Scientist: The target is a hemerythrin HHE cation binding domain-containing protein from Sphingomonas palmae, possibly one domain of it. Its site combines helices, a strand and nearby loops.

The target sequence is MHDDHDRVHSLVAALRDQLGSDGPACAVTFARLRWSLTSDLLRHMALERLLLSRLQNTRDLRERCDQDERTFREHVARWPACAMQTRWHEYRSEFTAVLRLIEARLQFEQARRLTAAAPVGEVQRRSA

The starting 87-residue minibinder is MSEEEEVLEISIGSLFSFLEKARSLLFYVLRSEGFSDDQLDKVRKYVETEDSDELFVDAFLEAVESGRDMDEVIRDLVKEVIRRASQ

This is the structural model for those sequences.
Amino acid sequence: MHDDHDRVHSLVAALRDQLGSDGPACAVTFARLRWSLTSDLLRHMALERLLLSRLQNTRDLRERCDQDERTFREHVARWPACAMQTRWHEYRSEFTAVLRLIEARLQFEQARRLTAAAPVGEVQRRSA
Amino acid sequence: MSEEEEVLEISIGSLFSFLEKARSLLFYVLRSEGFSDDQLDKVRKYVETEDSDELFVDAFLEAVESGRDMDEVIRDLVKEVIRRASQ
């Protein structure tokens, strides 16, 4: 079973493959993949936000998470099915940029190390 | 205190690896131990709640901070998820 990063990466790749010059390769498949990405990404970001809220000195990271979520939600709201059908080239260009944002976010999450403070009693026992 | 404090490094990605292992074990237990379709539905609904999100994140951080065996923490977490979903 793939982890959450592999799942989102796979969704992004599948969605890129659906972005034809004049429409999605398969409209039903594209709609299903978009829904899956929306659900999985929003849950992913909510969990990340919770983790960051439990740690010190993460305000900048939480603000970045909020900004990325806002960008994604605004994209989804801007592009109901009728708009994307009538303005496909504009939609495809914007969605491609959103997919790049998601990929960059996943790379950042893999590389970024965060600091958690251990409870004093347990740290002293293990360190001494 | 700062001189004696041990700093534990975690990655955001390790949270998601932990969640995937916990989710996999949860649904393996549900399938292999004969839980009813009603119980499976309750668990599926519960794991989409904010309460479950907090439970998973807090369990992950406790495992990291305590140094407990991750597999033991995951087994305890699976039991707690099933218990809460059944309420």
């Amino acid at each position: 079973m793939h982890d959450d990063h592999d799942r989102v990466h796979s969704l992004v790749a599948a969605l890129r493959d659906q972005l034809g010059s004049d429409g999605p390769a398969c409209a039903v498949t594209f709609a299903r993949l978009r829904w899956s990405l929306t659900s999985d990404l929003l849950r992913h970001m909510a969990l990340e936000r919770l983790l960051l809220s439990r740690l010190q000195n993460t305000r900048d990271l939480r603000e970045r998470c909020d900004q990325d979520e806002r960008t994604f939600r605004e994209h989804v709201a801007r592009w109901p099915a009728c708009a994307m059908q009538t303005r496909w080239h504009e939609y495809r260009s914007e969605f491609t940029a959103v997919l790049r944002l998601i990929e960059a976010r996943l790379q950042f999450e893999q590389a970024r190390r965060l600091t958690a403070a251990a409870p004093v009693g347990e740290v002293q026992r293990r360190s001494a | 205190m700062s001189e004696e404090e041990e700093v534990l490094e975690i990655s955001i990605g390790s949270l998601f690896s932990f969640l995937e292992k916990a989710r996999s074990l949860l649904f393996y237990v549900l399938r292999s131990e004969g839980f009813s379709d009603d119980q499976l539905d309750k668990v599926r609904k519960y794991v989409e709640t904010e309460d479950s999100d907090e439970l998973f994140v807090d369990a992950f951080l406790e495992a990291v901070e305590s140094g407990r065996d991750m597999d033991e923490v995951i087994r305890d977490l699976v039991k707690e998820v099933i218990r809460r979903a059944s309420q």

Colleague: All structures and outcomes here are computed, not measured. Each candidate carries substitutions in the binder and is compared with the parent, the best design so far.

Scientist: Glu9 grazes the target's strand, while Phe16 rests against target Asp4, His5, His44, Leu47 and Glu48. Does lysine in place of each make a better binder?

Colleague: No, a worse one by prediction. Lys16 forms a salt bridge with target Asp4, but the binder shifts and loses a backbone hydrogen bond to target Ala116. The charge pair probably cannot replace the ring's broad packing.

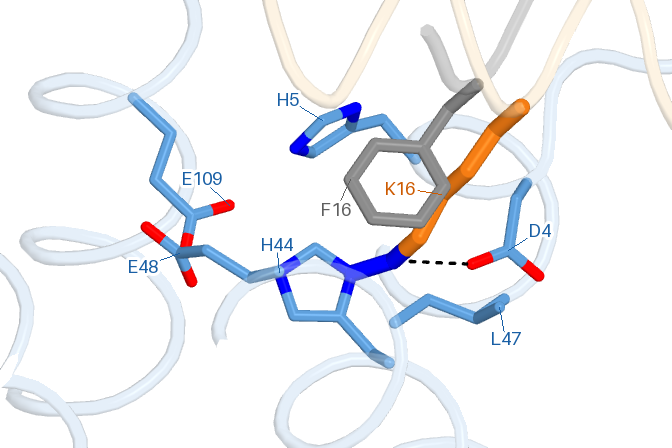
Lysine in place of Phe16 near target Asp4 and His44, with the old side chain gray, the new orange and target residues blue. Here and below, any dashes link polar atoms that lie close in one sampled model; the text goes by what most predictions agree on, which may be fewer bonds.

Scientist: Rate alanine in place of Glu9 with glutamate in place of Gly13, whose backbone bonds to target Glu109.

Colleague: Neutral, as modelled. Glu13 loses that bond and approaches the like-charged target Asp3, while binder Glu6 gains contact with target Ala118, perhaps compensating.

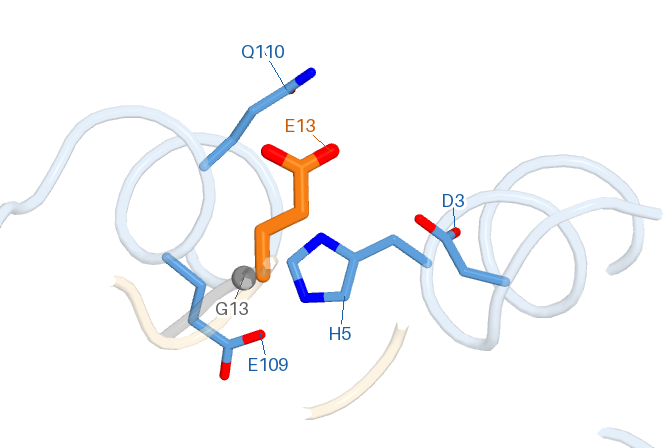
Glutamate in place of Gly13, near target Asp3 and Glu109.

Scientist: Leu8 touches target Ala116, and Glu54 touches target Leu50. Would alanine and tyrosine in their respective places outcompete the parent?

Colleague: Plausibly yes, the predictions say, and both carry forward. Ala8 keeps only the backbone bond to target Ala116. Tyr54 may suit the hydrophobic target Leu50 better than glutamate does, though neither substitution is isolated.

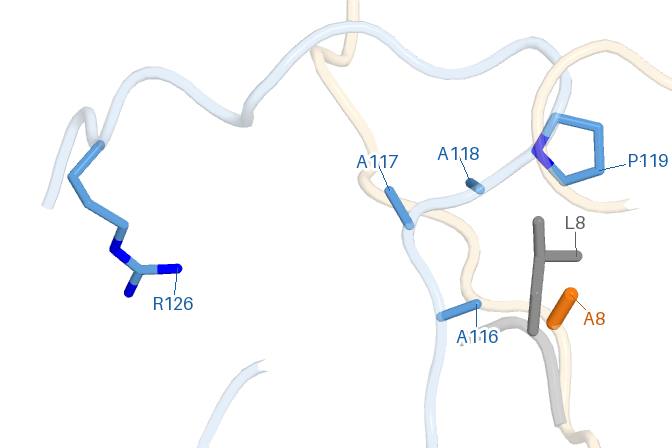
Alanine in place of Leu8, near target Ala116 and Ala118.

Scientist: Glu6 now bonds to target Ala118 through its backbone, and Ser11 brushes target Arg113. Does proline in place of Glu6, with lysine in place of Ser11, improve binding?

Colleague: No, predicted binding is worse. Proline, lacking an amide hydrogen, loses the bond, and Lys11 sits beside the positive target Arg113. Either could contribute.

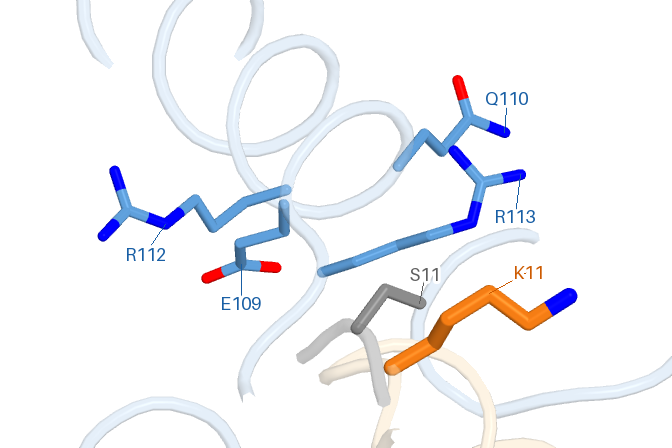
Lysine in place of Ser11, near target Arg112 and Arg113.

Scientist: Ile10 lies against target Leu114, and Asp53 pairs with target Arg43. Rate phenylalanine in place of Ile10 with methionine in place of Asp53.

Colleague: The pair is predicted to help and joins the parent. Phe10 keeps the backbone bond to target Leu114 and also reaches target Leu51, Leu55, Thr115 and Ala116. Met53 lies along target Arg43, Ala46 and Leu47. Wider nonpolar contact apparently outweighs the lost salt bridge.

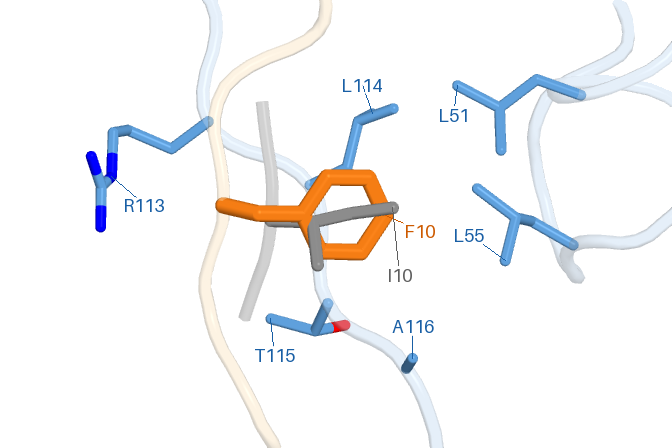
Phenylalanine in place of Ile10, near target Leu51, Leu55 and Leu114.

Scientist: Leu15, Phe16 and Leu19 all touch target Leu47. Would isoleucine, arginine and glycine in their respective places beat the parent?

Colleague: No, that candidate is expected to lose badly. No reliable bound arrangement emerges, so its contacts are unknown. Stripping hydrophobic side chains from this helix is a likely cause.

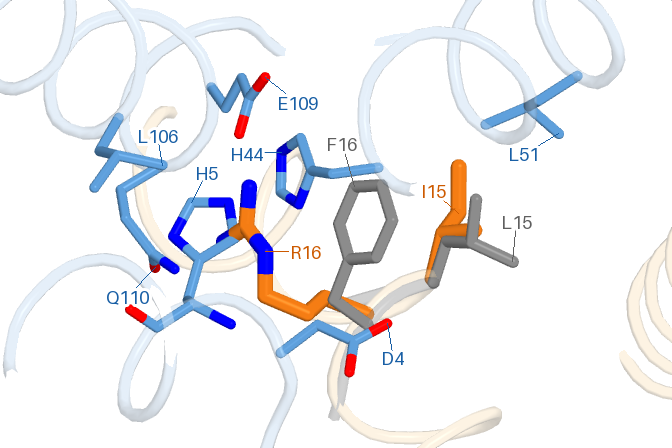
Arginine in place of Phe16 and isoleucine in place of Leu15, overlaid on the parent's pose near target His44 and Leu51.

Scientist: Does asparagine in place of Phe16, which meets target His44, make a better binder alongside methionine in place of Tyr54, which meets target Leu50?

Colleague: No, a far worse one computationally, with no dependable placement. Asparagine may be too small and polar to stand in for the ring.

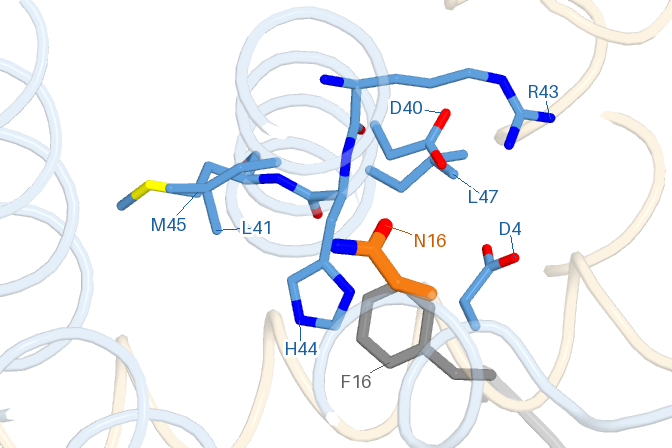
Asparagine in place of Phe16, overlaid on the parent's pose near target His44 and Leu47.

Scientist: Rate tyrosine in place of that same Phe16, with asparagine in place of Ser17, which hydrogen-bonds to target Asp3.

Colleague: They hurt predicted binding greatly. Tyr16 bonds to the backbone of target His44 but leaves target Leu47 and Glu48, and Asn17 loses its bond. Accommodating the hydroxyl may displace the ring.

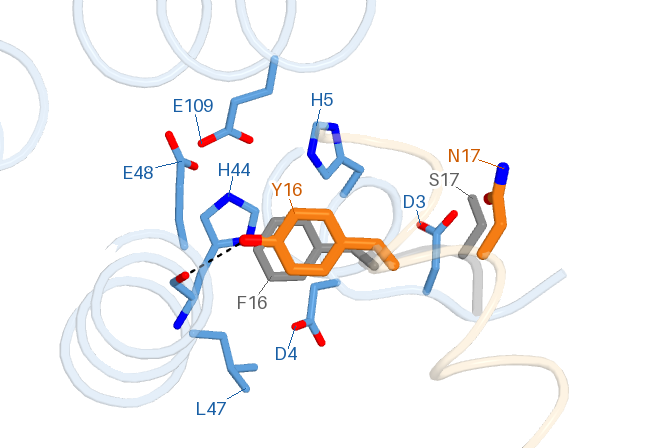
Tyrosine in place of Phe16 and asparagine in place of Ser17, near target Asp3 and His44.

Scientist: Glu5 has no lasting contact, while Phe10 spans three target leucines. Would aspartate in place of Glu5 and tyrosine in place of Phe10 outcompete the parent?

Colleague: No, the modelled candidate would plausibly lose. The binder shifts, and Tyr10 lies against target Arg112 and Ala116. The leucine patch probably disfavors a hydroxyl.

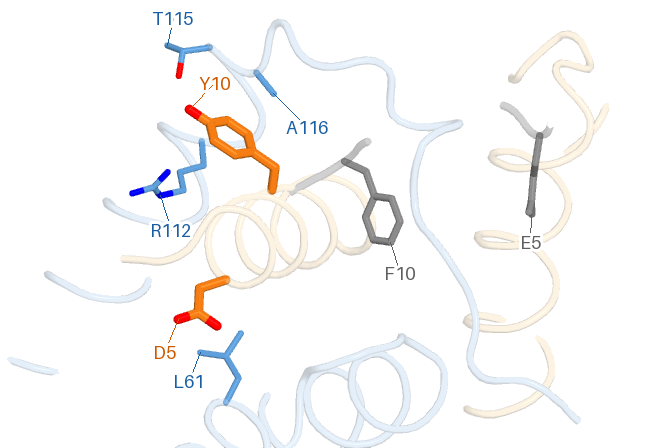
Tyrosine in place of Phe10 and aspartate in place of Glu5, near target Leu61, Arg112 and Ala116, with the parent overlaid on the new pose.

Scientist: Glu20 touches the target's first three residues. Does glutamine in place of both Glu20 and the leucine-facing Phe10 improve the binder?

Colleague: No, it is predicted to be far worse. Gln10 leaves the leucines, and the shifted binder loses backbone bonds to target Ala116 and Glu109. Gln20 still bonds to target His2, so polarity at position 10 seems the likelier cause.

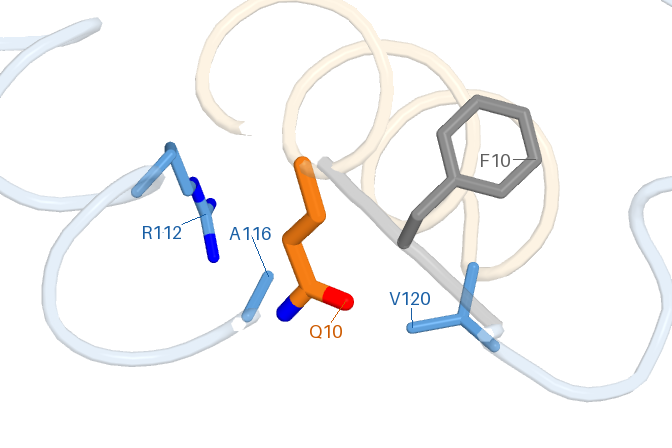
Glutamine in place of Phe10, near target Arg112 and Ala116, with the parent overlaid on the new pose.

Scientist: Ala8, Leu19 and Tyr54 meet target Ala116, Leu47 and Leu50, respectively. Rate arginine, phenylalanine and glutamate in their places, in that order.

Colleague: Neutral in the prediction. Those contacts persist, and binder Phe19 and Glu48 gain target Arg43, while binder Phe10 loses target Leu55. Gains and losses may cancel.

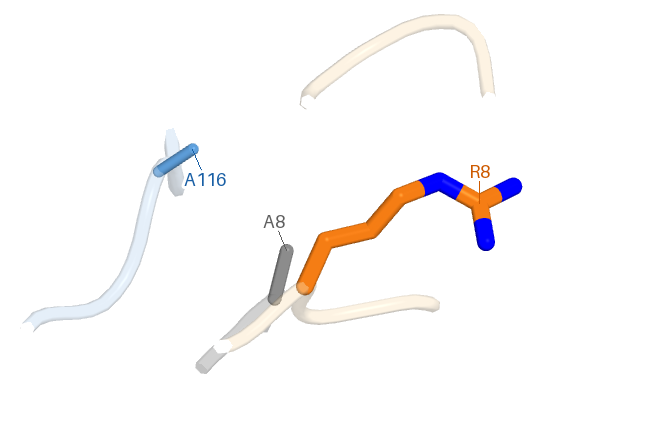
Arginine in place of Ala8, near target Ala116.

Scientist: Glu65, like Ala8, touches target Ala116. Would leucine in place of Ala8, histidine in place of Leu19 and phenylalanine in place of Glu65 beat the parent?

Colleague: No, a heavy loss is expected. Phe65 adds target Ala118 and Pro119, and His19 bonds to target Asp4, but a backbone bond to target Glu109 disappears. The contacts don't readily explain so large a drop.

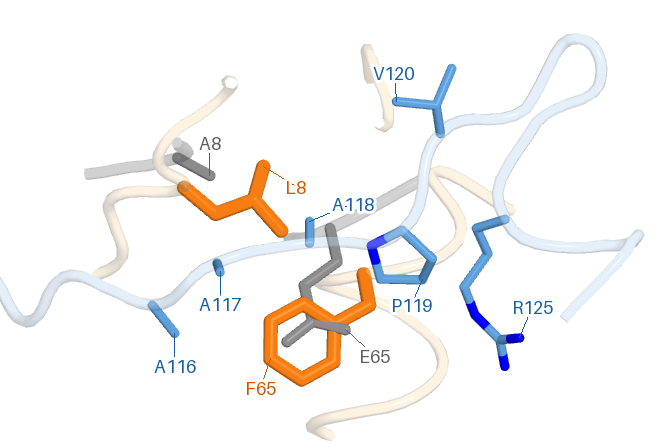
Phenylalanine in place of Glu65 and leucine in place of Ala8, near target Ala116 and Pro119.

Scientist: Gly13 bonds to target Glu109, Leu15 touches target Leu47 and Leu51, and binder Glu48 has no stable partner. Do alanine, phenylalanine and arginine in their respective places make a better binder?

Colleague: Yes, by prediction, and this becomes the parent. Ala13 keeps the bond and adds target His5 and Gln110, Phe15 covers the same leucines, and Arg48 skims target Arg43. Fuller packing and a steadier helix may contribute, but the credit cannot be divided.

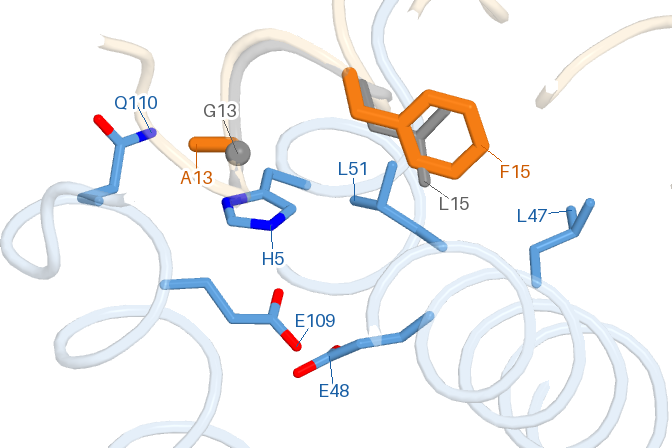
Alanine in place of Gly13 and phenylalanine in place of Leu15, near target His5, Leu47, Leu51 and Gln110.

Scientist: Glu9 pairs with target Arg113, Phe10 touches target Leu55 and Leu114, and Phe60 touches target Leu51. Rate glycine, valine and isoleucine in their respective places.

Colleague: They hurt severely in the modelling, leaving no trustworthy pose. A floppier strand and smaller hydrophobic side chains could both be responsible.

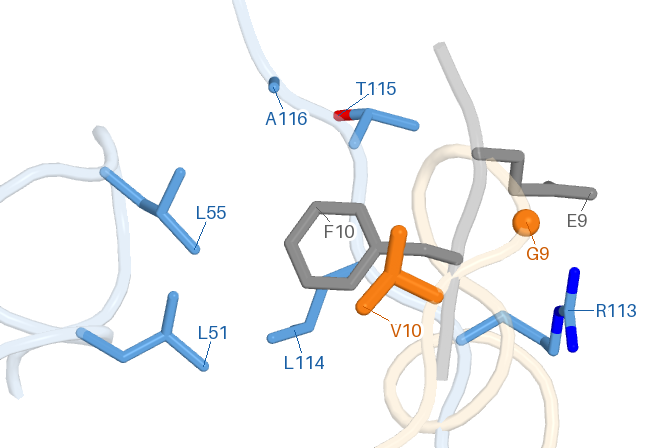
Valine in place of Phe10 and glycine in place of Glu9, overlaid on the parent's pose near target Arg113 and Leu114.

Scientist: Val7 rests on target Thr115, and Arg48 skims target Arg43. Would tryptophan in place of Val7 and methionine in place of Arg48 outcompete the parent?

Colleague: No, the candidate is predicted to fall far behind. Trp7 meets target Val123, and the displaced binder loses backbone bonds to target Leu114 and Ala116. The bulky ring may disrupt strand pairing.

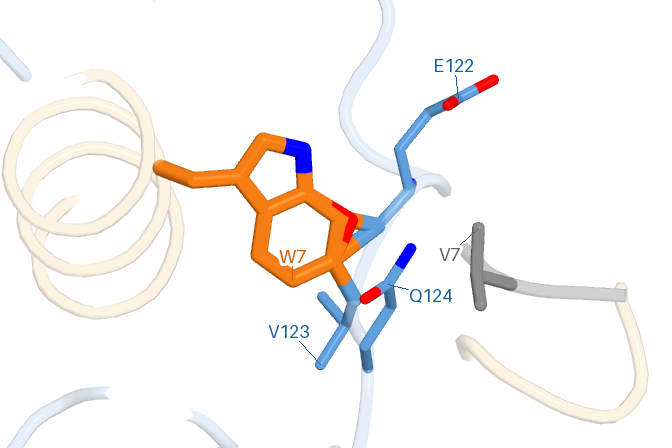
Tryptophan in place of Val7, near target Val123, with the parent overlaid on the new pose.

Scientist: Phe16 retains its original partners, Ser17 touches target Asp3, and Phe56 grazes target Arg43. Do tyrosine, threonine and tryptophan in their respective places improve binding?

Colleague: No, computed binding is far worse. Tyr16 hydrogen-bonds to target His44 and Glu48, and Thr17 to target Asp3, yet the binder shifts. Tyrosine again leaves target Leu47, suggesting that packing matters more than these bonds.

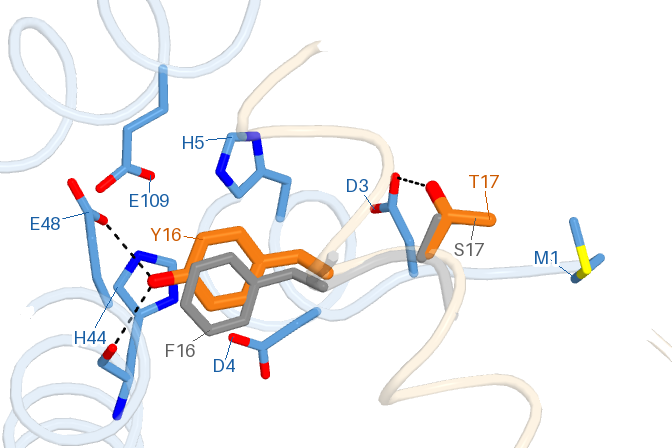
Tyrosine in place of Phe16 and threonine in place of Ser17, near target Asp3, His44 and Glu48.

Scientist: Rate glutamine in place of that Phe16, with tyrosine in place of binder Leu61, which touches target Leu51 and Arg54.

Colleague: They hurt predicted binding sharply, and no convincing complex emerges. Losing the ring is again a plausible cause, though Tyr61 may contribute.

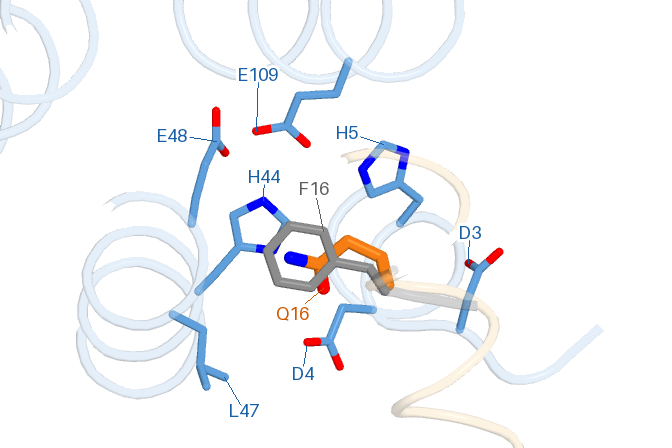
Glutamine in place of Phe16, overlaid on the parent's pose near target His5, His44 and Leu47.

Scientist: Which design is best overall?

Colleague: The one carrying Ala8, Phe10, Ala13, Phe15, Arg48, Met53 and Tyr54. It is predicted to bind far better than the start, with a confidently modelled interface.

Its sequence is MSEEEEVAEFSIASFFSFLEKARSLLFYVLRSEGFSDDQLDKVRKYVRTEDSMYLFVDAFLEAVESGRDMDEVIRDLVKEVIRRASQ

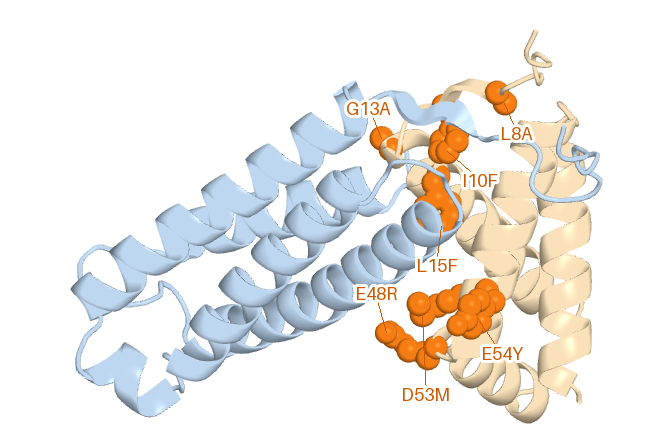
The final complex, with the target pale blue, the binder pale orange and substituted side chains as orange spheres.

Scientist: What does this target want from a binder?

Colleague: The predictions favor a strand whose positions 8 and 10 pair through the backbone with target Ala116 and Leu114, with Phe10 reaching the nearby leucines. In the following helix they favor Ile12 against target Leu114, a small Ala13 bonded to target Glu109, and Phe16 among target His5, His44 and Leu47. Every candidate replacing either phenylalanine fares worse, though always with other substitutions present.

They also favor hydrophobic or aromatic side chains at binder positions 15, 19, 53, 54, 57, 60 and 61, covering target Leu47, Leu50 and Leu51. Binder Glu9 and Asp58 supply opposite charges for target Arg113 and Arg54. They appear to disfavor polar replacements at 10 or 16, even tyrosine, along with positive charge at 11, and proline at 6 or bulk at 7, where the chain enters the paired strand.